# An antibody Fv against the MyoB light chain

The target is the MyoB light chain from Dictyostelia: MSDEKSQLIEAFYNFDHDYDGFVSVEEFRGILRDGLPMPEPEIQEFLAAADPNNTGFIDYKAFAAMLYSVDES

The binder starts as this antibody Fv: VH: QVQLQESGPGLVKPSETLSLTCTVSGGSISSSSYSWGWIRQPPGKGLEWIGSISSKGYTTYNPSLKSRVTISVDTSKNQFSLKMNSMTAADTAVYYCARLNRPEKIDPDYRRIGYFGYWGQGTLVTVSS VL: QSALTQPPSVSGAPGQRVAISCTGSSANIGAGVDVHWYQQLPRTAPKLLIYGNSKRASGVPDRFSGSQSGTSASLVITGLQPEDEADYFCQSLDVSNRARVFGTGTKVTVL

Here is the predicted structure of the unmutated complex.
Amino acid sequence: MSDEKSQLIEAFYNFDHDYDGFVSVEEFRGILRDGLPMPEPEIQEFLAAADPNNTGFIDYKAFAAMLYSVDES
Amino acid sequence: QVQLQESGPGLVKPSETLSLTCTVSGGSISSSSYSWGWIRQPPGKGLEWIGSISSKGYTTYNPSLKSRVTISVDTSKNQFSLKMNSMTAADTAVYYCARLNRPEKIDPDYRRIGYFGYWGQGTLVTVSS
Amino acid sequence: QSALTQPPSVSGAPGQRVAISCTGSSANIGAGVDVHWYQQLPRTAPKLLIYGNSKRASGVPDRFSGSQSGTSASLVITGLQPEDEADYFCQSLDVSNRARVFGTGTKVTVL
Repeated sequence: MSDEKSQLIEAFYNFDHDYDGFVSVEEFRGILRDGLPMPEPEIQEFLAAADPNNTGFIDYKAFAAMLYSVDES
Repeated sequence: QVQLQESGPGLVKPSETLSLTCTVSGGSISSSSYSWGWIRQPPGKGLEWIGSISSKGYTTYNPSLKSRVTISVDTSKNQFSLKMNSMTAADTAVYYCARLNRPEKIDPDYRRIGYFGYWGQGTLVTVSS
Repeated sequence: QSALTQPPSVSGAPGQRVAISCTGSSANIGAGVDVHWYQQLPRTAPKLLIYGNSKRASGVPDRFSGSQSGTSASLVITGLQPEDEADYFCQSLDVSNRARVFGTGTKVTVL
């Protein structure tokens, strides 16, 4: 589980153009669709949770923490 | 050694547009390992990040300035530039360009962010009639 | 979204230890975001001193060290020397608005 979290964060890191811990929504969608993979309806649910203010950018470390937090219980 | 040099007018009239250029020498602005930033410092005061640009043109701006700032890159001249509209006396500052270094690979417990590894000498811009 | 808070000044005699605090919030340092430190000698541009919380930039002596805990960071100078007299700024990023933020700055005076 934590290896998968680290791999996901590293995938996002490669698209963090400004080195600030964020990726664009477009790159976020592409990574989830192709890398996991994740179906588009599920991506839309995660996008609504990850960018609730519609900024166009995703805090990908916060997203990875949210995605894998259920296993802690 | 990479060197950065700001150039542009030192005096700008109120309501006019500031235009500055940073010339990069001793290294390529096209490197995927770096982005490029503008930071300012009012006399006797602290530092304020204005914005940053990647070699491919992806920009990020300080939200407090975003409505009046445009940063651009010209890879053929190894330069990047700042335009800031609607200047006021509060915008009087030394303006620095800087190279933003890519951080180490991400740590599961930390948010690694880029750092300004090299700075230009700065250029004073005074906003006065 | 506020600037990181630093004491306006600290002082010490040559050879002494000084510490500079950098207080942030849950939106920046407390979110695990890196803290970087810059040294600005009089009438010069800032220079990178510490990055990634604790790593020294090339050429920086080991009497400079950085640490982070909770919502705060600290820069420590041991064996204080006259050339350390400068302004010091911490820097992080506010994740709530994706803005890089600097500390308010600390003037180190060597007595």

Numbering is sequential along each chain, and "heavy-chain" and "light-chain" always refer to the antibody. The site centers on an acidic target loop, D16 to G21, which includes H17, D18, Y19 and D20. Around it lie helix residues I9, E10, Y13, N14, E27 and K61, and strand residues F22, S24, F57 and D59. Every structure and every effect on binding here is computed, not measured.

## 1. Heavy-chain Y58R

Once Y58R is introduced, the binder is predicted to hold the target more tightly. In CDR-H2, the tyrosine rests against target H17, whereas arginine forms salt bridges with target D18 and E27. A long, positive side chain plausibly suits this pair of carboxylates. The mutant becomes the running best.

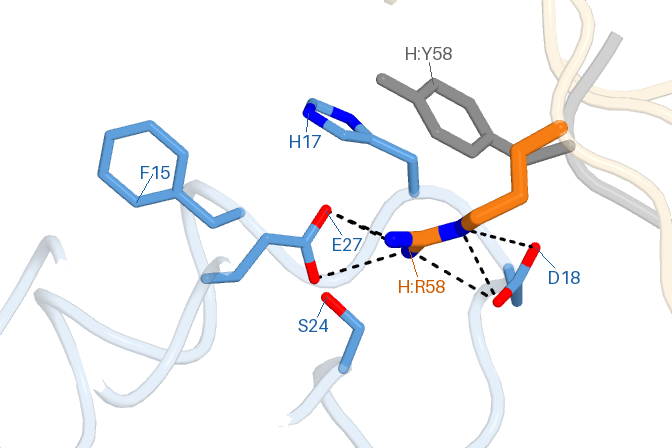
Heavy-chain Y58R beside target H17, D18 and E27, with the old side chain gray, the new one orange and target residues blue. In every panel, a dashed line is a polar contact in that particular model; the description keeps to bonds found in a majority of the models.

## 2. Heavy-chain R111Y and light-chain R98V

R111Y and R98V together leave a weaker predicted binder, and both are dropped. In CDR-H3, tyrosine replaces a salt bridge to target D59 with a hydrogen bond and packing. In CDR-L3, valine keeps contact with target F22 and F57 and adds T55, but gives up salt bridges to D18 and D20. Removing two positive charges from an acidic site probably costs binding, though neither mutation is isolated.

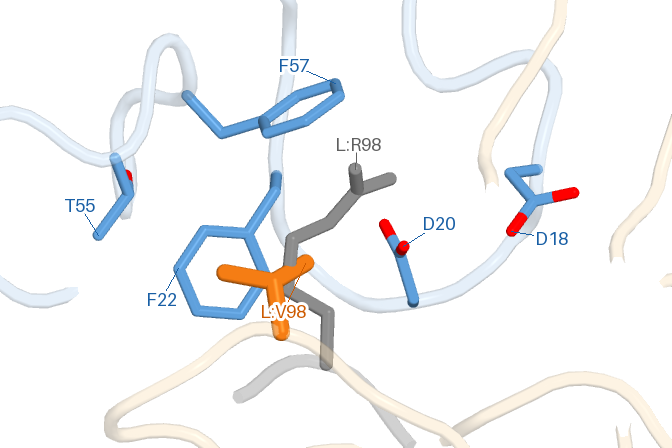
Light-chain R98V with target D18, D20, F22, T55 and F57.

## 3. Heavy-chain T60V

With T60V, computed binding comes out about equal to the running best. Threonine and valine have similar shapes, and both sit against target D18, so this CDR-H2 hydroxyl appears dispensable. Threonine stays.

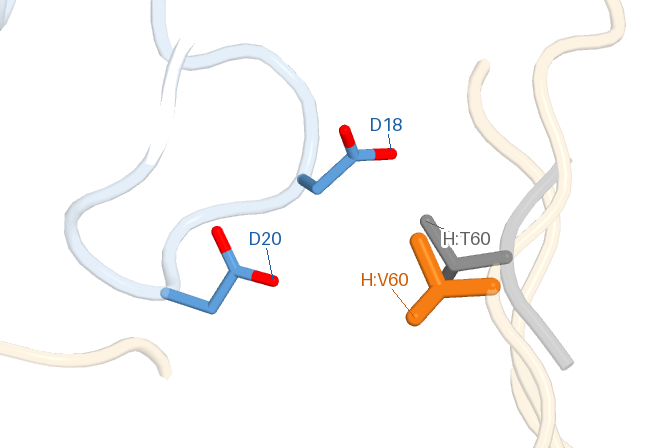
Heavy-chain T60V near target D18 and D20.

## 4. Heavy-chain D109W and light-chain L93R

Once D109W and L93R are made, predicted binding is far looser, and the pair is discarded. The CDR-H3 aspartate only grazes target K61, while the CDR-L3 leucine lies against D20. The mutant yields no reliable complex, so its contacts cannot explain the loss. Either larger side chain might crowd the interface, even an arginine placed near an acid.

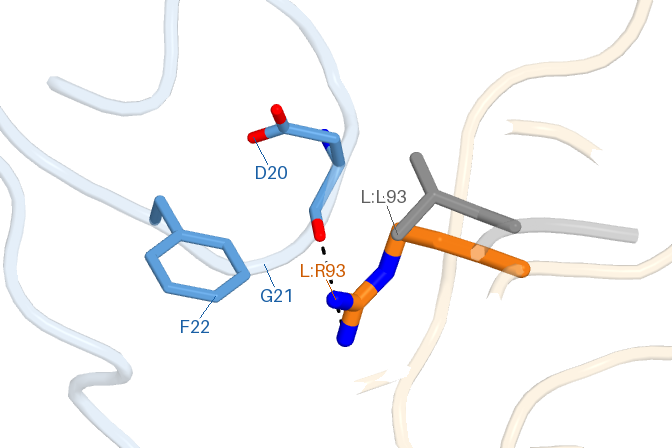
Light-chain L93R by target D20, G21 and F22.

## 5. Heavy-chain D107E

D107E leaves an equally good binder in the prediction and is not kept. This CDR-H3 residue hydrogen-bonds to target K61 through its backbone both before and after, which may be why a longer side chain matters little.

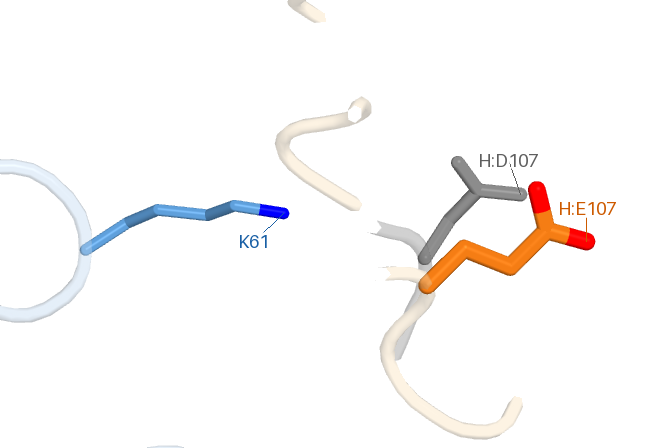
Heavy-chain D107E next to target K61.

## 6. Heavy-chain S35W

With S35W, modelled binding comes out far weaker than for the running best. The CDR-H1 serine hydrogen-bonds to the backbone of target H17 and touches Y19. With tryptophan, no convincing bound arrangement emerges, suggesting too little room for an indole against the target loop. Serine stays.

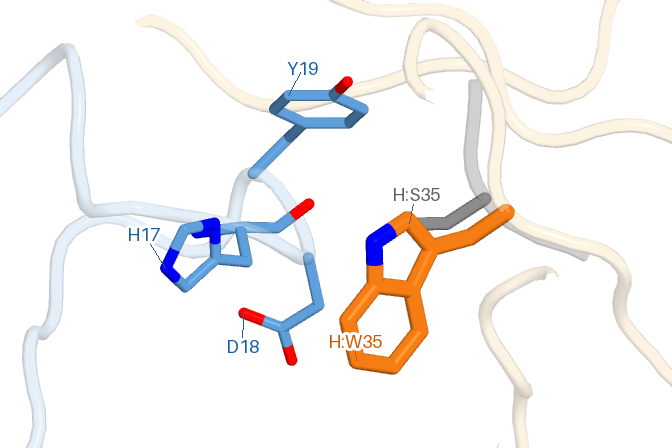
Heavy-chain S35W at target H17, D18 and Y19.

## 7. Heavy-chain R58N and T60N

Once R58N and T60N are in place, the binder is expected to bind much as before. Heavy-chain N58 trades the salt bridges to target D18 and E27 for contact with H17, while heavy-chain N60 adds a hydrogen bond to D18. The new bond may offset the loss; in any case, arginine is not the only workable choice at 58. Neither mutation is carried forward.

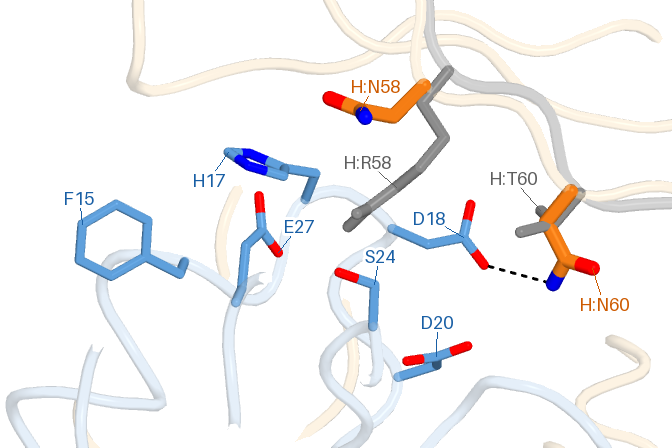
Heavy-chain R58N and T60N around target H17, D18, D20 and E27.

## 8. Heavy-chain S35N and light-chain R98E

S35N with R98E leaves a far weaker predicted binder, with no dependable placement on the target. Asparagine enlarges the serine beside target H17 and Y19, and glutamate puts negative charge where arginine pairs with D18 and D20. Repulsion is a likely cause, but crowding could contribute. Both are set aside.

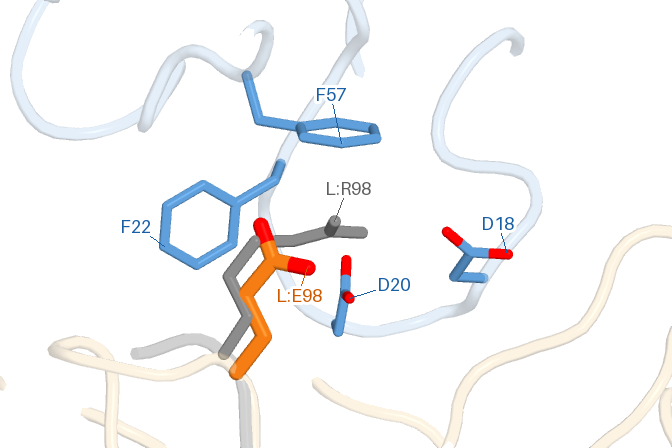
Light-chain R98E with target D18, D20, F22 and F57.

## 9. Light-chain R98W

With R98W, predicted binding falls far below the running best, and the complex is too uncertain to interpret. Arginine both pairs with target D18 and D20 and lies along F22 and F57. Tryptophan offers an aromatic surface but neither the charge nor the flexibility. Together with the valine and glutamate mutants, this suggests that arginine's double role matters, and it is retained.

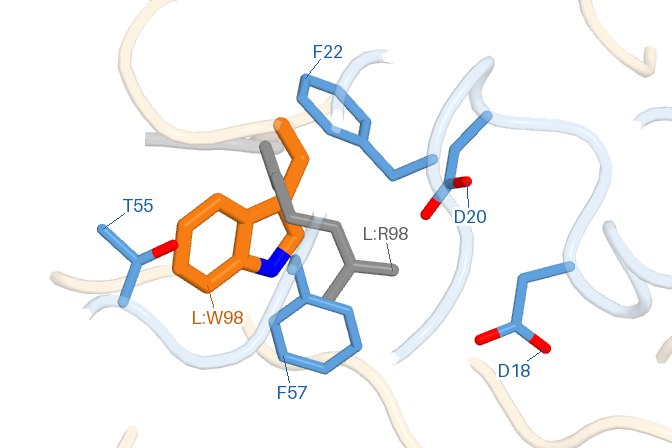
Light-chain R98W among target D18, D20, F22, T55 and F57.

## 10. Heavy-chain N101D and I106P

Once N101D and I106P enter CDR-H3, the binder is predicted to bind more tightly. Residue 101 only brushes target Y19 in either form. Proline keeps isoleucine's packing on the target helix at I9 and Y13, though here it loses E10. Elsewhere, heavy-chain K56, R58 and R111 gain contact with target H17, F57 and K61, respectively. Proline may steady the loop, but the credit cannot be divided. Both mutations join the running best.

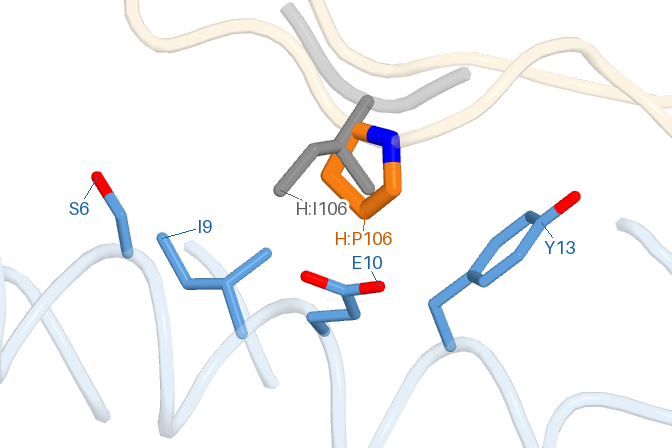
Heavy-chain I106P against target I9, E10 and Y13.

## 11. Heavy-chain S35P

S35P leaves a stronger predicted binder and is carried forward. Serine's hydrogen bond to the target H17 backbone disappears, and the proline ring nestles against D18 and Y19. Heavy-chain S54 and R112 gain packing on target D18 and Y13, while heavy-chain Y34 and L100 lose contacts with Y19. A compact, rigid fit appears to be worth more here than the hydrogen bond.

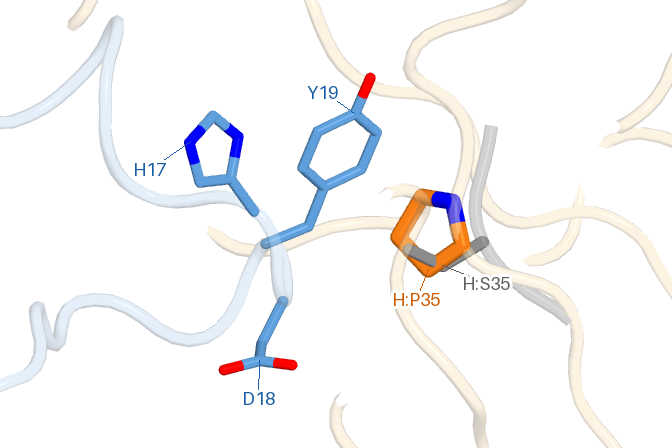
Heavy-chain S35P beside target H17, D18 and Y19.

## 12. Heavy-chain P35I

With P35I, computed binding comes out weaker than for the running best. Isoleucine touches the same target residues, D18 and Y19, but heavy-chain S54 and K56 lose their hold on H17, and gains elsewhere evidently do not compensate. The bulkier, branched side chain may shift CDR-H2, so hydrophobicity alone seems insufficient. Proline stays.

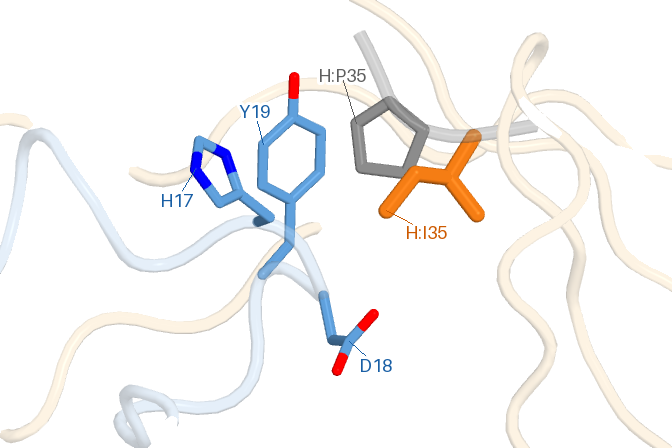
Heavy-chain P35I beside target H17, D18 and Y19.

## 13. Heavy-chain R58F and light-chain R100L

Once R58F and R100L are combined, the binder is expected to hold the target more loosely. Phenylalanine lies against target S24 and F57 but cannot form the salt bridges to D18 and E27. In CDR-L3, leucine loses arginine's hydrogen bonds to the backbone of target D18 and Y19 and finds no lasting contact. Either loss could be responsible, and both arginines are retained.

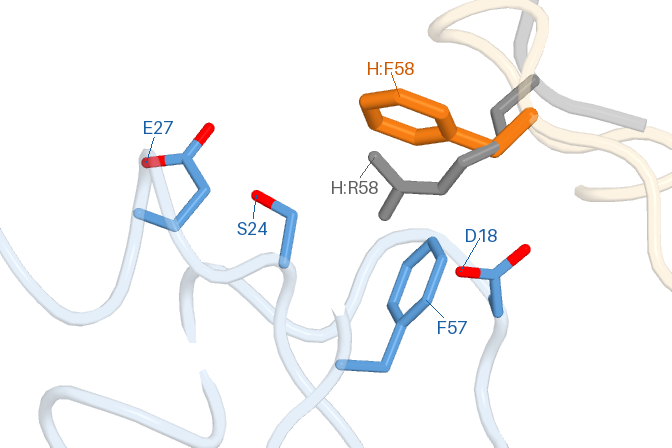
Heavy-chain R58F with target D18, S24, E27 and F57.

## 14. Heavy-chain S54G

S54G leaves the predicted binding essentially unchanged and is not kept. The CDR-H2 serine touches target H17 and D18, which glycine scarcely reaches, so these small contacts seem to contribute little.

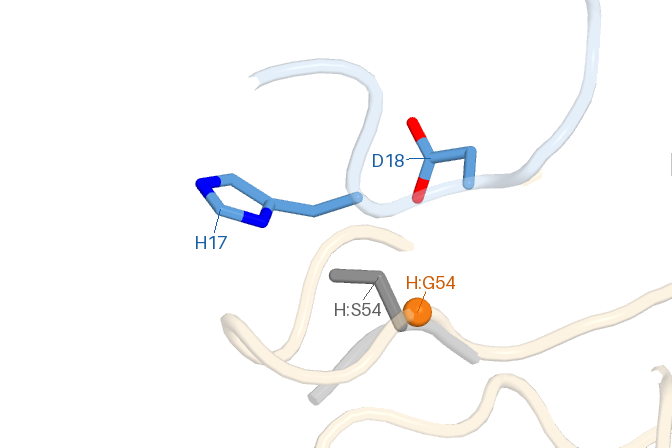
Heavy-chain S54G near target H17 and D18.

## 15. Heavy-chain R111H

With R111H, modelled binding comes out about equal to the running best. Arginine forms a salt bridge with target D59 and leans on K61. Histidine instead hydrogen-bonds to the backbone of D20 and meets G21 and F22, apparently an even exchange. Arginine stays.

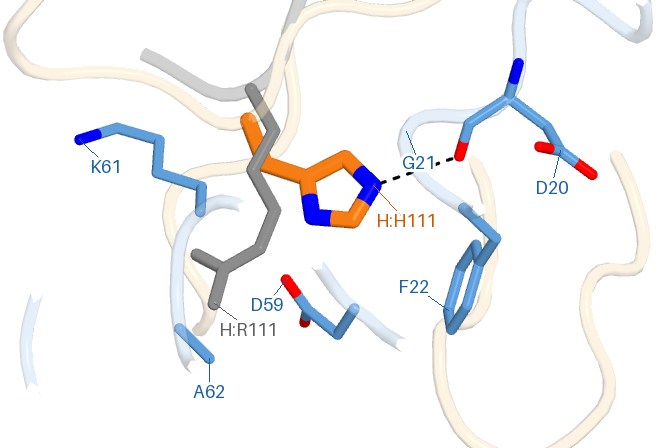
Heavy-chain R111H among target D20, G21, F22, D59 and K61.

## The resulting design

The overall best is mutant 11, which carries heavy-chain S35P, Y58R, N101D and I106P and is predicted to bind far better than the starting design: VH: QVQLQESGPGLVKPSETLSLTCTVSGGSISSSSYPWGWIRQPPGKGLEWIGSISSKGRTTYNPSLKSRVTISVDTSKNQFSLKMNSMTAADTAVYYCARLDRPEKPDPDYRRIGYFGYWGQGTLVTVSS VL: QSALTQPPSVSGAPGQRVAISCTGSSANIGAGVDVHWYQQLPRTAPKLLIYGNSKRASGVPDRFSGSQSGTSASLVITGLQPEDEADYFCQSLDVSNRARVFGTGTKVTVL

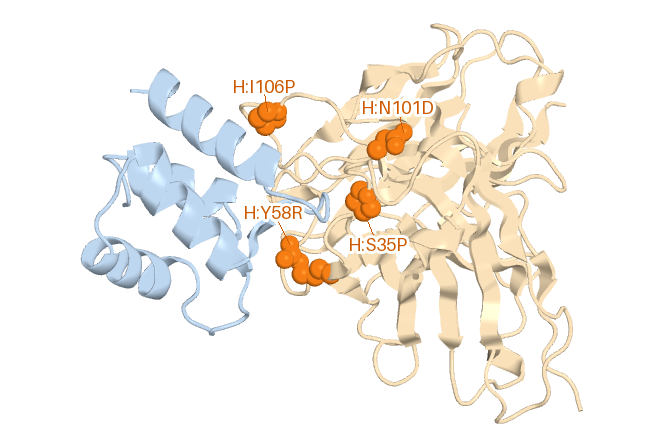
The whole final complex, with the target pale blue, the binder pale orange and side chains that differ from the start as orange spheres.

## What this target wants

The predictions favor positive side chains well placed around the target's acidic loop. Light-chain R98 has the clearest support, bridging target D18 and D20 while covering F22 and F57. Heavy-chain R58 pairs with target D18 and E27, although asparagines at both 58 and 60 do about as well. Light-chain R100, which grips the loop's backbone, is also worth preserving, though it is never changed alone.

Beside target D18 and Y19, heavy-chain position 35 favors compact proline over serine, isoleucine or tryptophan. CDR-H3 covers target I9, E10 and Y13, where P106 is favored in company with D101, and makes backbone hydrogen bonds to Y13, Y19 and K61. Heavy-chain positions 54, 60, 107 and 111 tolerate glycine, valine, glutamate and histidine, respectively.

The predictions argue against bulk at heavy-chain 35, replacing light-chain R98, exchanging interface arginines in pairs for hydrophobic residues, and combining heavy-chain D109W with light-chain L93R.